Antibody variants against an Actinoplanes DUF222 domain-containing protein

Target sequence: MSDFTVSIERLLTQVHHWEERRWSQPAGPVTRAQAVFALAQQLADLGAEAEKTPAREVPFVHAMVLPDQLRVLAADIMAAGPPPELLTRATTAVTETRSAL

Starting antibody Fv: VH: EVQLLESGGGLVQPGGSLRLSCAASGFTFSDYLMSWVRQAPGKGLEWVSSILDDGSDIYYADSVKGRFTISRDNSKNTLYLQMNSLRAEDTAVYYCARYSLNPITFTLVMDVWGQGTTVTVSS VL: QAVLTQPASLSASPGASASLTCTLRSGINVGSYNIYWYQQKPGSPPQYLLRYGSDSYKQQGSGVPSRFSGSKDASANAGILLISGLQSEDEADYYCMILYGGLDVFGGGTKLTVL

A model of the two together, with the target as the first chain:
């Protein structure tokens, strides 16, 4: 069913054991941490859209928190009962980020 | 029925080598992050190594780096742990474990474990 | 200096409650981590019980009775596993775990005896 759930599973699996040095490696013009943090903000914006609430900035704490932030944001999207088009956009954001890592 | 079955344990002298195997059945093995976790006699659990679903990323605990090599053969649904330069402190039951994601909470946990295979390193 | 510290043993009576603690090392804030709990009965592999991040972010393992629950004690910097209505089958070793520095780090385990 949910391509979004599969895409998040693959990302979380990929980064599950990443330590600080792995997060600092490049993903094109930015670091992997920066790329995944940008994804976190995209997912927060999509979650806010699905909930029909104002978008809020995701706080950057440090790279090692990113997997937990992604899990919360993904769960929030799914809990909001998102329309299929929104899930497609979320899935695309995840898969494009993964391809850059 | 989802199952993991370890084999290859035994008695070996310090400095020796063993290769552990973990046969998977009842699920699509090639979709999962897999790990080895060990437990010394009378002691707690220690994560040893993990390998990504396609084998592209590999991770080790500091205690085994340079001595142990994790690998997988997805065509045979089998996970391996090659253990070299064995030491007495490597004596343990070695478990094979599968990580799975809960689709509601997106929590990644070791949800399926094998029965373990015993490695004894003794002179 | 252990990342996670658990008492070695705990005893409680059938029908009572047991509160198992998992204390994080100074400098590691329990509020920042999901606390995973595993049960291991003698002669068996470990079995996942539950994860606790917060009351709004928790997960019960498949088939795990609701009498098992997680919490945190911020003042003690600890994760807590509560087992209410203790049964003889709850006699087991209990391990906490956090994902720390990219690694799955386990506590030393608590042996729960139901007397």
């Amino acid at each position: 069913m949910s391509d979004f759930t599969v895409s998040i599973e693959r990302l979380l699996t990929q980064v599950h054991h990443w330590e600080e040095r792995r997060w600092s490696q490049p993903a094109g013009p930015v670091t992997r941490a920066q790329a995944v943090f940008a994804l976190a903000q995209q997912l927060a914006d999509l979650g806010a859209e699905a909930e029909k609430t104002p978008a809020r900035e995701v706080p950057f704490v440090h790279a090692m928190v990113l997997p937990d932030q992604l899990r919360v944001l993904a769960a929030d999207i799914m809990a909001a009962g998102p329309p299929p088009e929104l899930l497609t956009r979320a899935t695309t954001a995840v898969t494009e980020t993964r391809s850059a890592l | 029925e989802v199952q993991l079955l370890e084999s290859g344990g035994g008695l070996v002298q310090p400095g020796g080598s063993l290769r552990l195997s973990c046969a998977a059945s009842g699920f699509t093995f090639s979709d999962y992050l897999m790990s080895w976790v060990r437990q010394a006699p009378g002691k707690g659990l220690e994560w040893v190594s993990s390998i990504l679903d396609d084998g592209s990323d590999i991770y080790y605990a500091d205690s085994v780096k340079g001595r142990f090599t994790i690998s997988r053969d997805n065509s045979k649904n089998t996970l391996y742990l090659q253990m070299n330069s064995l030491r007495a402190e490597d004596t343990a039951v070695y478990y094979c474990a599968r990580y799975s994601l809960n689709p509601i909470t997106f929590t990644l946990v070791m949800d399926v474990w094998g029965q373990g295979t015993t490695v004894t390193v003794s002179s | 200096q252990a990342v996670l510290t658990q008492p070695a043993s705990l005893s409680a009576s059938p029908g009572a409650s047991a509160s198992l603690t998992c204390t994080l090392r100074s400098g590691i804030n329990v509020g920042s981590y999901n606390i995973y709990w595993y049960q291991q009965k003698p002669g068996s592999p470990p079995q996942y019980l539950l994860r606790y991040g917060s009351d709004s972010y928790k997960q019960q393992g498949s088939g795990v009775p609701s009498r098992f629950s997680g919490s945190k004690d911020a003042s003690a910097n600890a994760g807590i596993l509560l087992i209410s209505g203790l049964q003889s089958e709850d006699e087991a070793d209990y391990y906490c775990m956090i994902l720390y520095g990219g690694l799955d780090v386990f506590g030393g385990g608590t042996k729960l005896t139901v007397l």

The site is largely helical. Target Leu12, Thr13 and His16 lead into a loop bearing His17 and Trp18, with Arg22 nearby, while another helical stretch presents Asp68 and Arg71. Binder residues are labelled heavy-chain or light-chain, and numbering is sequential along each chain.

None of these antibodies has been made or tested; all structures and outcomes are computed. Each mutant is built from, and compared with, the best design so far, initially the starting Fv.

Mutant 1. Heavy-chain Leu33Ala changes a CDR-H1 residue resting on target Thr13 and His16. Heavy-chain Phe106Leu replaces a CDR-H3 ring lying among target Thr5, Ile8, Arg71, Ala74, Ala75 and Met78. Is binding lost with this pair? Prediction: yes, it declines sharply. No reliable bound arrangement emerges. Both mutations remove nonpolar bulk, but their effects cannot be separated here.

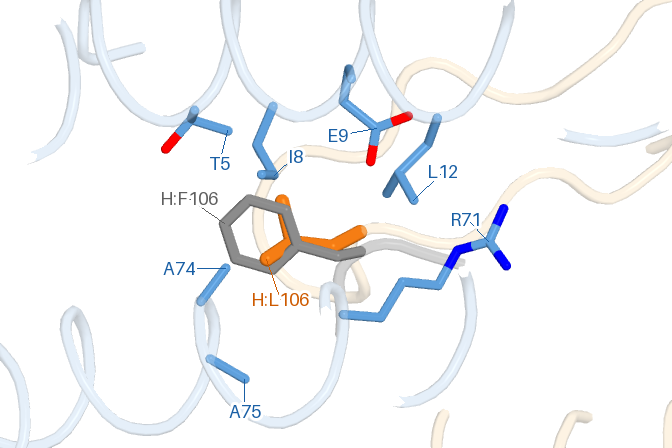
Heavy-chain Phe106Leu, with the old side chain gray, the new one orange, and target residues including Ile8, Arg71 and Ala74 blue. Here and below, any dashes link polar atoms that lie close in one sampled model; a bond that most other predictions lack is treated as absent in the text.

Mutant 2. Light-chain Ser32Ile alters a CDR-L1 residue that grazes target Asp68. Would it raise or lower binding? Prediction: neither; binding likely stays about the same. Isoleucine only brushes target Val65, suggesting a peripheral position, and is not kept.

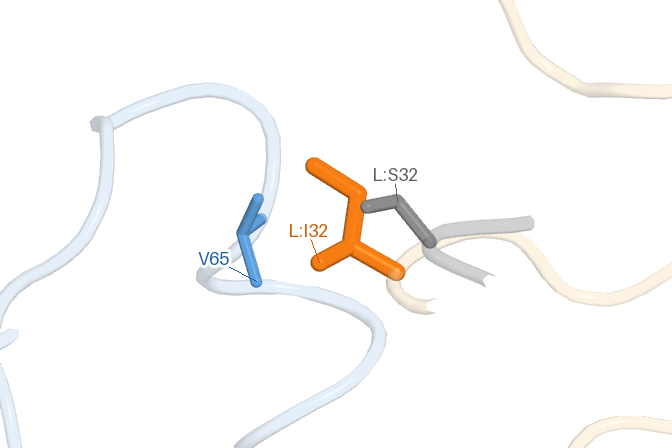
Light-chain Ser32Ile beside target Val65.

Mutant 3. Heavy-chain Phe106Val puts a small branched side chain in place of the ring between target Ile8 and Ala74. Weaker or stronger? Prediction: much weaker. The antibody has no dependable placement, probably because valine cannot span the two helical stretches.

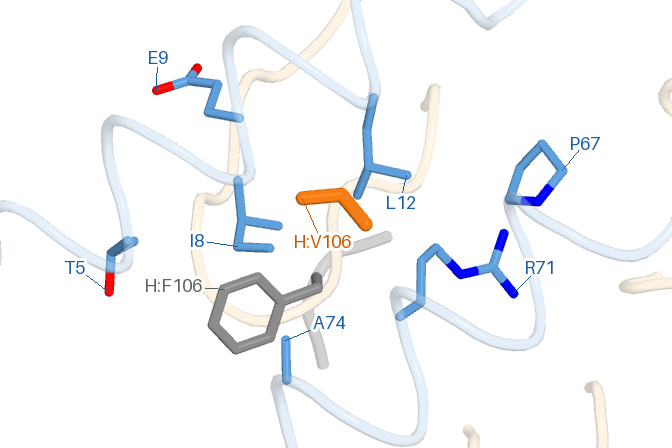
Heavy-chain Phe106Val laid onto the earlier pose, with target Ile8, Arg71 and Ala74.

Mutant 4. Heavy-chain Leu33Val shortens the side chain on target Thr13 and His16, while heavy-chain Phe106Arg replaces the ring against target Ile8 and Arg71. What is the effect on affinity? Prediction: it decreases greatly. The complex is left uncertain. A positive charge may suit this mostly nonpolar patch beside target Arg71 poorly, though either mutation could contribute.

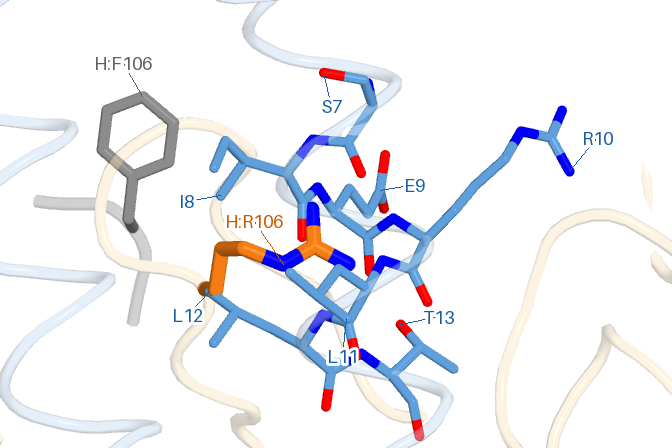
Heavy-chain Phe106Arg laid onto the earlier pose, with target Ile8, Glu9 and Leu12.

Mutant 5. Heavy-chain Leu101 in CDR-H3 lies against target Glu9. Does Leu101Ser make a better binder? Prediction: no, a far worse one. No convincing complex forms. Small, polar serine presumably covers too little of the target helix.

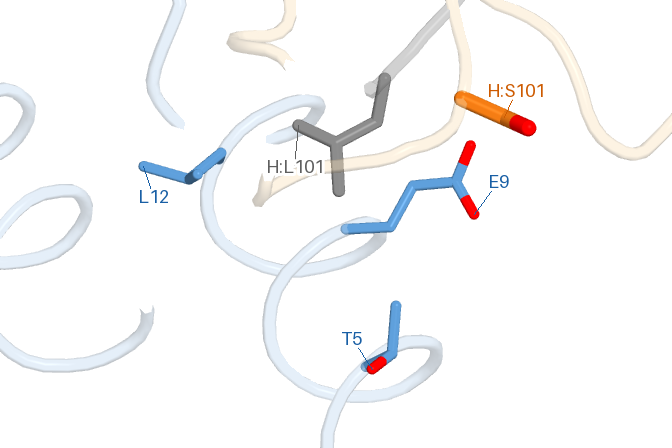
Heavy-chain Leu101Ser laid onto the earlier pose, with target Thr5, Glu9 and Leu12.

Mutant 6. Light-chain Gly102 in CDR-L3 hydrogen-bonds through its backbone to target His17. Is binding lost with Gly102Ser? Prediction: yes, it falls steeply. The new contacts cannot be assigned with confidence. Glycine permits tight turns and close approaches, so even a small side chain may displace that backbone bond.

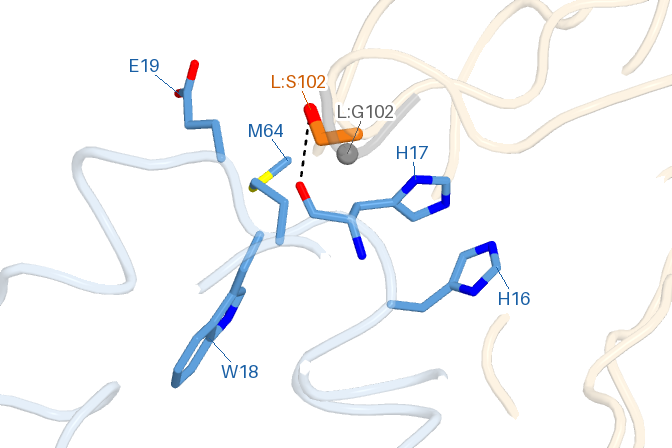
Light-chain Gly102Ser with target His16, His17, Trp18 and Glu19.

Mutant 7. Light-chain Leu99 in CDR-L3 touches target His16. Would Leu99Phe raise or lower binding? Prediction: lower it, most likely. The ring reaches both target His16 and His17, and heavy-chain Leu33 also meets His17, but heavy-chain Tyr59 loses touch with target Trp18. The extra bulk may shift the fit around this loop.

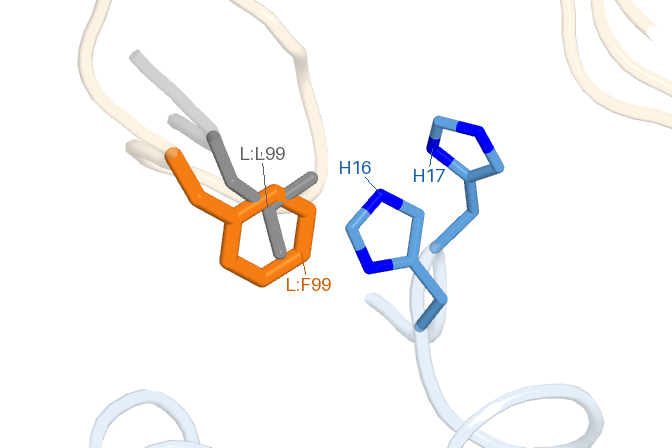
Light-chain Leu99Phe with target His16 and His17.

Mutant 8. Heavy-chain Leu108 in CDR-H3 sits against target Leu12 and His16. Is the binder weaker or stronger with Leu108Ser? Prediction: far weaker. It finds no well-defined position on the target, plausibly because serine cannot replace leucine's hydrophobic packing.

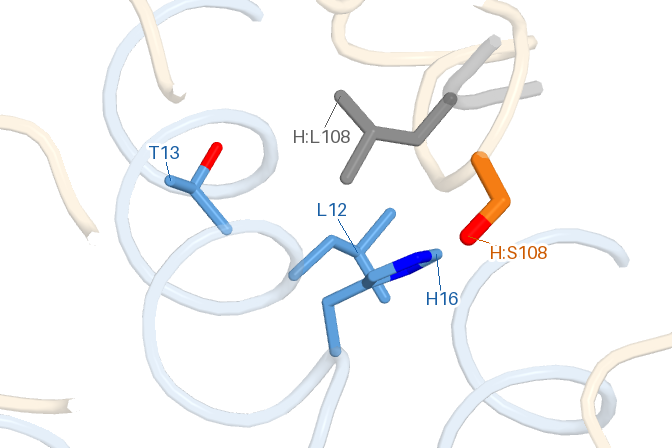
Heavy-chain Leu108Ser laid onto the earlier pose, with target Leu12, Thr13 and His16.

Mutant 9. Heavy-chain Asp57 in CDR-H2 forms a salt bridge with target Arg22. How does Asp57His affect affinity? Prediction: affinity drops greatly. The binding geometry is unresolved. Histidine lacks the negative charge that pairs with arginine, which is the likely cost.

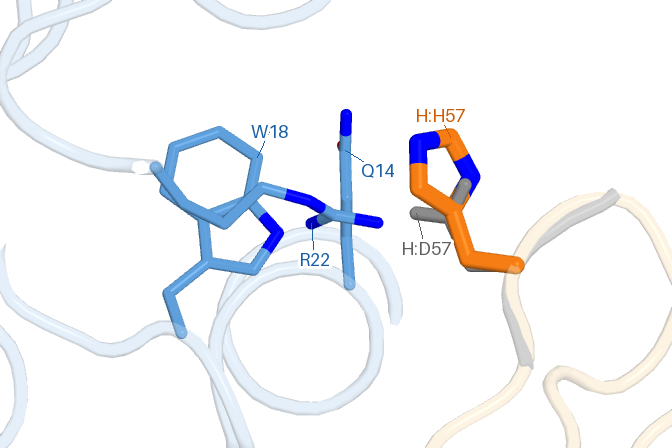
Heavy-chain Asp57His laid onto the earlier pose, with target Gln14, Trp18 and Arg22.

Mutant 10. Heavy-chain Asp57Ile makes the same partner of target Arg22 hydrophobic. Does this give a better binder? Prediction: no, a much worse one. Again there is no trustworthy complex. Two unlike replacements fare similarly, pointing to the missing carboxylate.

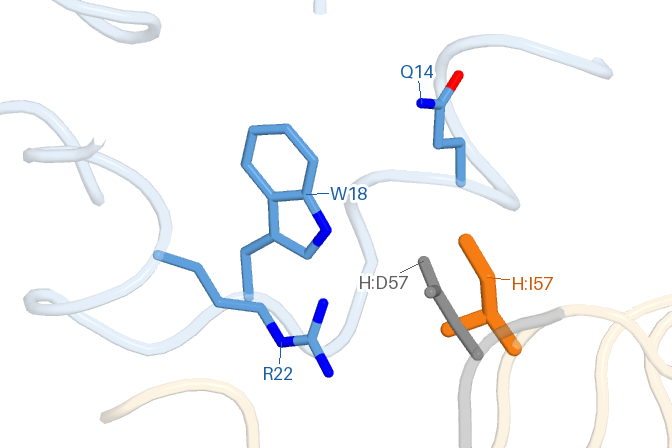
Heavy-chain Asp57Ile with target Gln14, Trp18 and Arg22.

Mutant 11. Heavy-chain Tyr59 in CDR-H2 lies across target His17, Trp18 and Arg22. Is binding lost with Tyr59Ala? Prediction: yes, it declines severely. Alanine retains only the His17 contact. Light-chain Asp104 also comes against target His17, but apparently cannot make up for the broad aromatic surface.

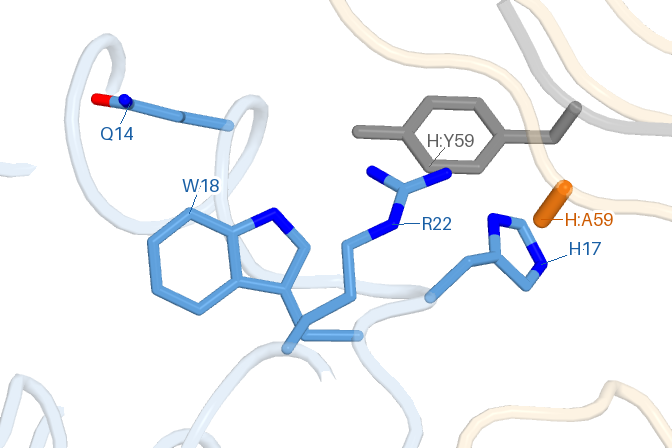
Heavy-chain Tyr59Ala with target Gln14, His17, Trp18 and Arg22.

Mutant 12. Heavy-chain Asp31Trp enlarges a CDR-H1 residue that skims target Arg10, and heavy-chain Asp57Ile replaces the partner of target Arg22. Would the pair raise or lower binding? Prediction: lower it greatly, most likely. No clear docking results. Asp57Ile is already very unfavorable alone; tryptophan does not rescue it, and its own effect is unknown.

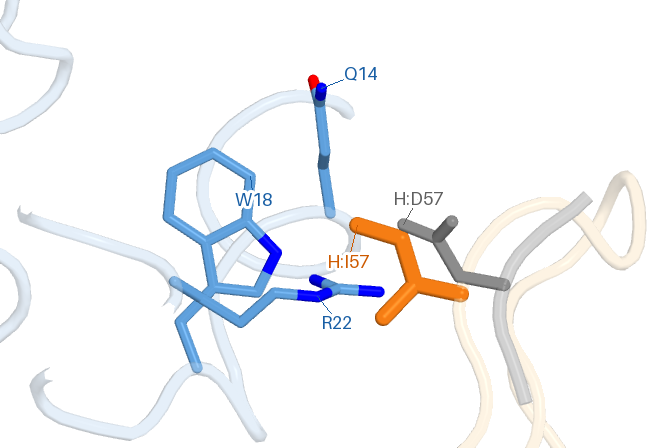
Heavy-chain Asp57Ile laid onto the earlier pose, with target Gln14, Trp18 and Arg22.

Mutant 13. Heavy-chain Phe106Leu now comes alone, at the patch around target Ile8, Ala74 and Met78. Weaker or stronger? Prediction: much weaker. The antibody cannot be placed reliably, even with heavy-chain Leu33 intact. Since leucine and valine are both nonpolar, the ring's size and flat shape probably matter beyond hydrophobicity.

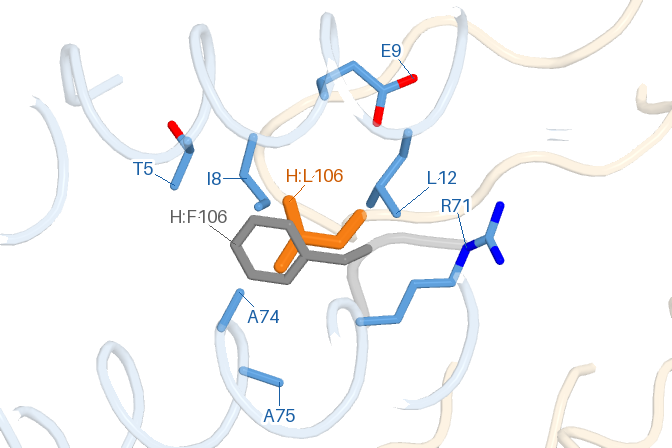
Heavy-chain Phe106Leu with target Ile8, Arg71, Ala74 and Ala75.

Mutant 14. Light-chain Gly53 in CDR-L2 has no consistent contact with the target. What does Gly53Lys do to affinity? Prediction: affinity increases. Lysine forms a salt bridge with target Asp68, its length apparently carrying a complementary charge across the gap. This becomes the best design so far.

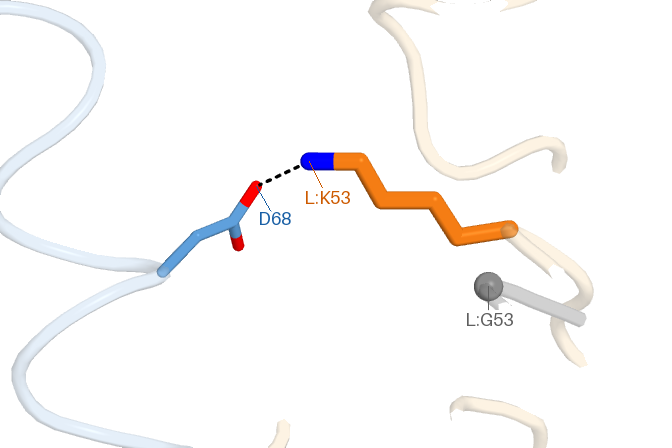
Light-chain Gly53Lys with target Asp68.

Mutant 15. Heavy-chain Ser50Ile replaces a CDR-H2 residue that touches and hydrogen-bonds to target His17. Light-chain Lys53Gln replaces the new partner of target Asp68. Do they make a better binder? Prediction: no, a far worse one. The bound structure is uncertain. Isoleucine has no hydroxyl and may crowd the histidine, while glutamine has no charge, but neither mutation is isolated. Light-chain Lys53 stays.

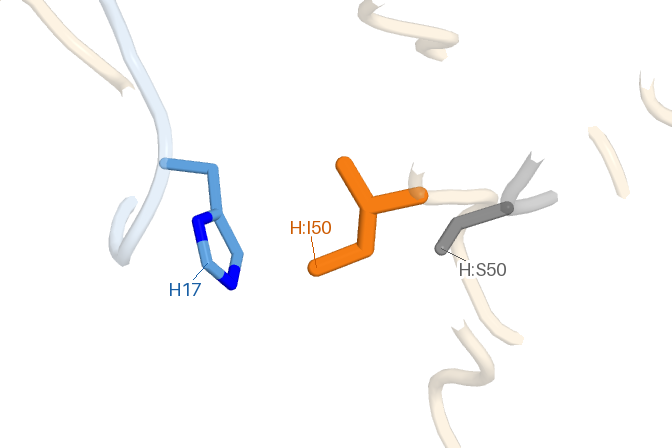
Heavy-chain Ser50Ile with target His17.

Mutant 16. Heavy-chain Leu101Phe places a ring where leucine meets target Glu9. Is binding lost? Prediction: no, it is gained. Phenylalanine keeps that contact and reaches target Met1, as does heavy-chain Pro103. Salt bridges from heavy-chain Asp31 to target Arg10 and from light-chain Lys53 to target Asp68 disappear. Broader packing seems to outweigh them, consistent with serine's poor showing here. The mutation joins the best design so far.

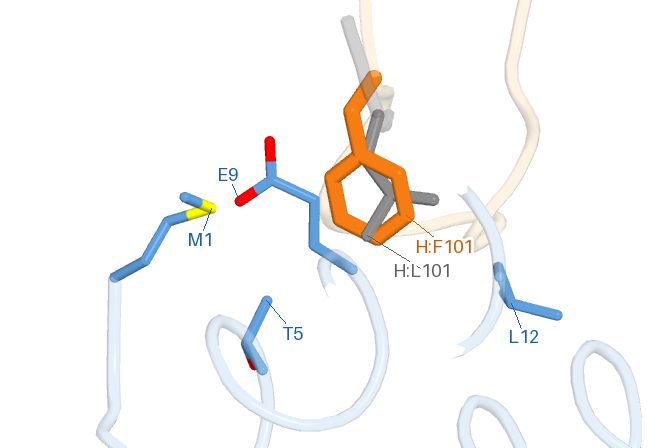
Heavy-chain Leu101Phe with target Met1, Thr5, Glu9 and Leu12.

Mutant 17. Light-chain Gly101 in CDR-L3 makes only glancing contact with target Trp18, Glu19 and Met64. Would Gly101Asp raise or lower binding? Prediction: neither; it is likely about unchanged. Aspartate rests against target Glu19 and hydrogen-bonds to the backbone of target Glu20, while light-chain Tyr57 gains contact with target Asp76. Repulsion from the Glu20 side chain may cancel these gains. The mutation is not kept.

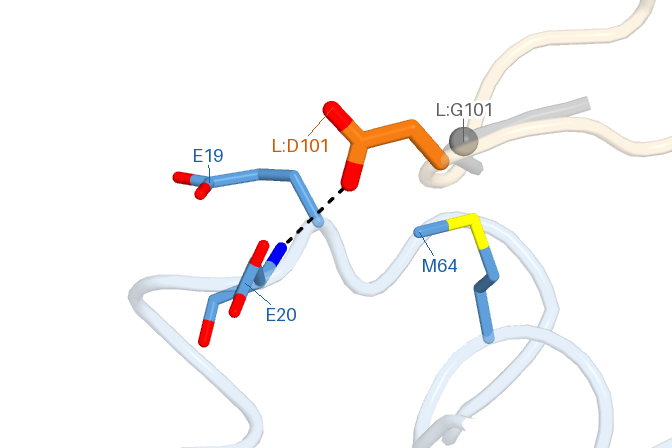
Light-chain Gly101Asp with target Glu19, Glu20 and Met64.

Mutant 18. Light-chain Tyr57Asp replaces a CDR-L2 ring lying on target Arg71 and Val72. Light-chain Leu103Arg changes a CDR-L3 residue with no lasting target contact. Weaker or stronger? Prediction: stronger. The aspartate forms a salt bridge with target Arg71, and the arginine another with target Glu19. Light-chain Lys53 regains its bridge to target Asp68. Target Arg71 also gains a hydrogen bond from light-chain Asn34, but loses one to the backbone of heavy-chain Phe106 and lies near the like charge of light-chain Arg51. Better charge pairing overall is the likely reason, though neither mutation can take individual credit. Both are kept.

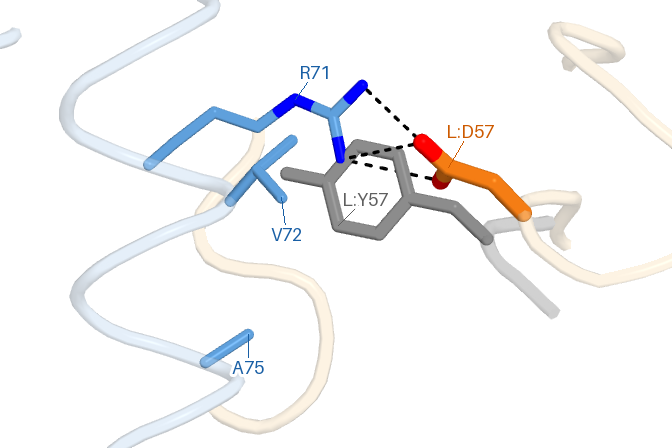
Light-chain Tyr57Asp with target Arg71, Val72 and Ala75.

Mutant 18 is the best design overall, predicted to bind far better than the start. It carries heavy-chain Leu101Phe and light-chain Gly53Lys, Tyr57Asp and Leu103Arg.

Final sequence: VH: EVQLLESGGGLVQPGGSLRLSCAASGFTFSDYLMSWVRQAPGKGLEWVSSILDDGSDIYYADSVKGRFTISRDNSKNTLYLQMNSLRAEDTAVYYCARYSFNPITFTLVMDVWGQGTTVTVSS VL: QAVLTQPASLSASPGASASLTCTLRSGINVGSYNIYWYQQKPGSPPQYLLRYKSDSDKQQGSGVPSRFSGSKDASANAGILLISGLQSEDEADYYCMILYGGRDVFGGGTKLTVL

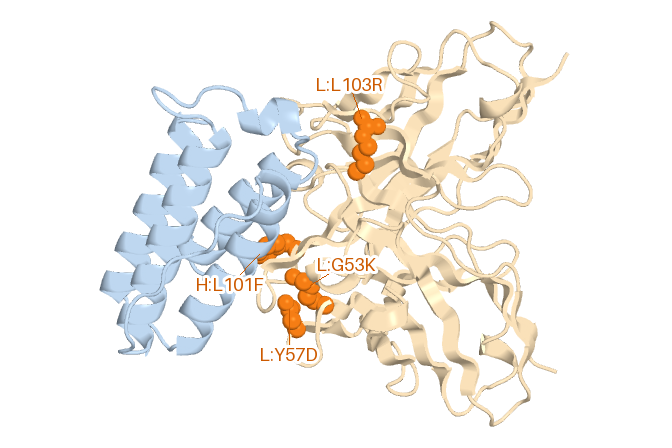
The whole final complex, with the target pale blue, the binder pale orange, and side chains that differ from the start as orange spheres.

What does this target want from a binder? The predictions favor large hydrophobic side chains in CDR-H3: heavy-chain Phe106 between the helices bearing target Ile8 and Ala74, heavy-chain Phe101 against target Met1 and Glu9, and heavy-chain Leu108 beside target His16.

Around target His16 and His17, they favor a close fit with hydrogen bonds. That means aromatic heavy-chain Tyr59, light-chain Gly102 with no side chain, and leucine over phenylalanine at light-chain position 99. Heavy-chain Leu33, Trp47, Ser50 and Tyr99 and light-chain Asp104 complete this modelled surface, although none is varied alone.

Elsewhere they favor opposite charges: heavy-chain Asp57 for target Arg22, light-chain Lys53 for target Asp68 and, taken as a pair, light-chain Asp57 and Arg103 for target Arg71 and Glu19. They argue against shrinking the hydrophobic anchors, crowding the two histidines, or leaving target Arg22 without its acidic partner.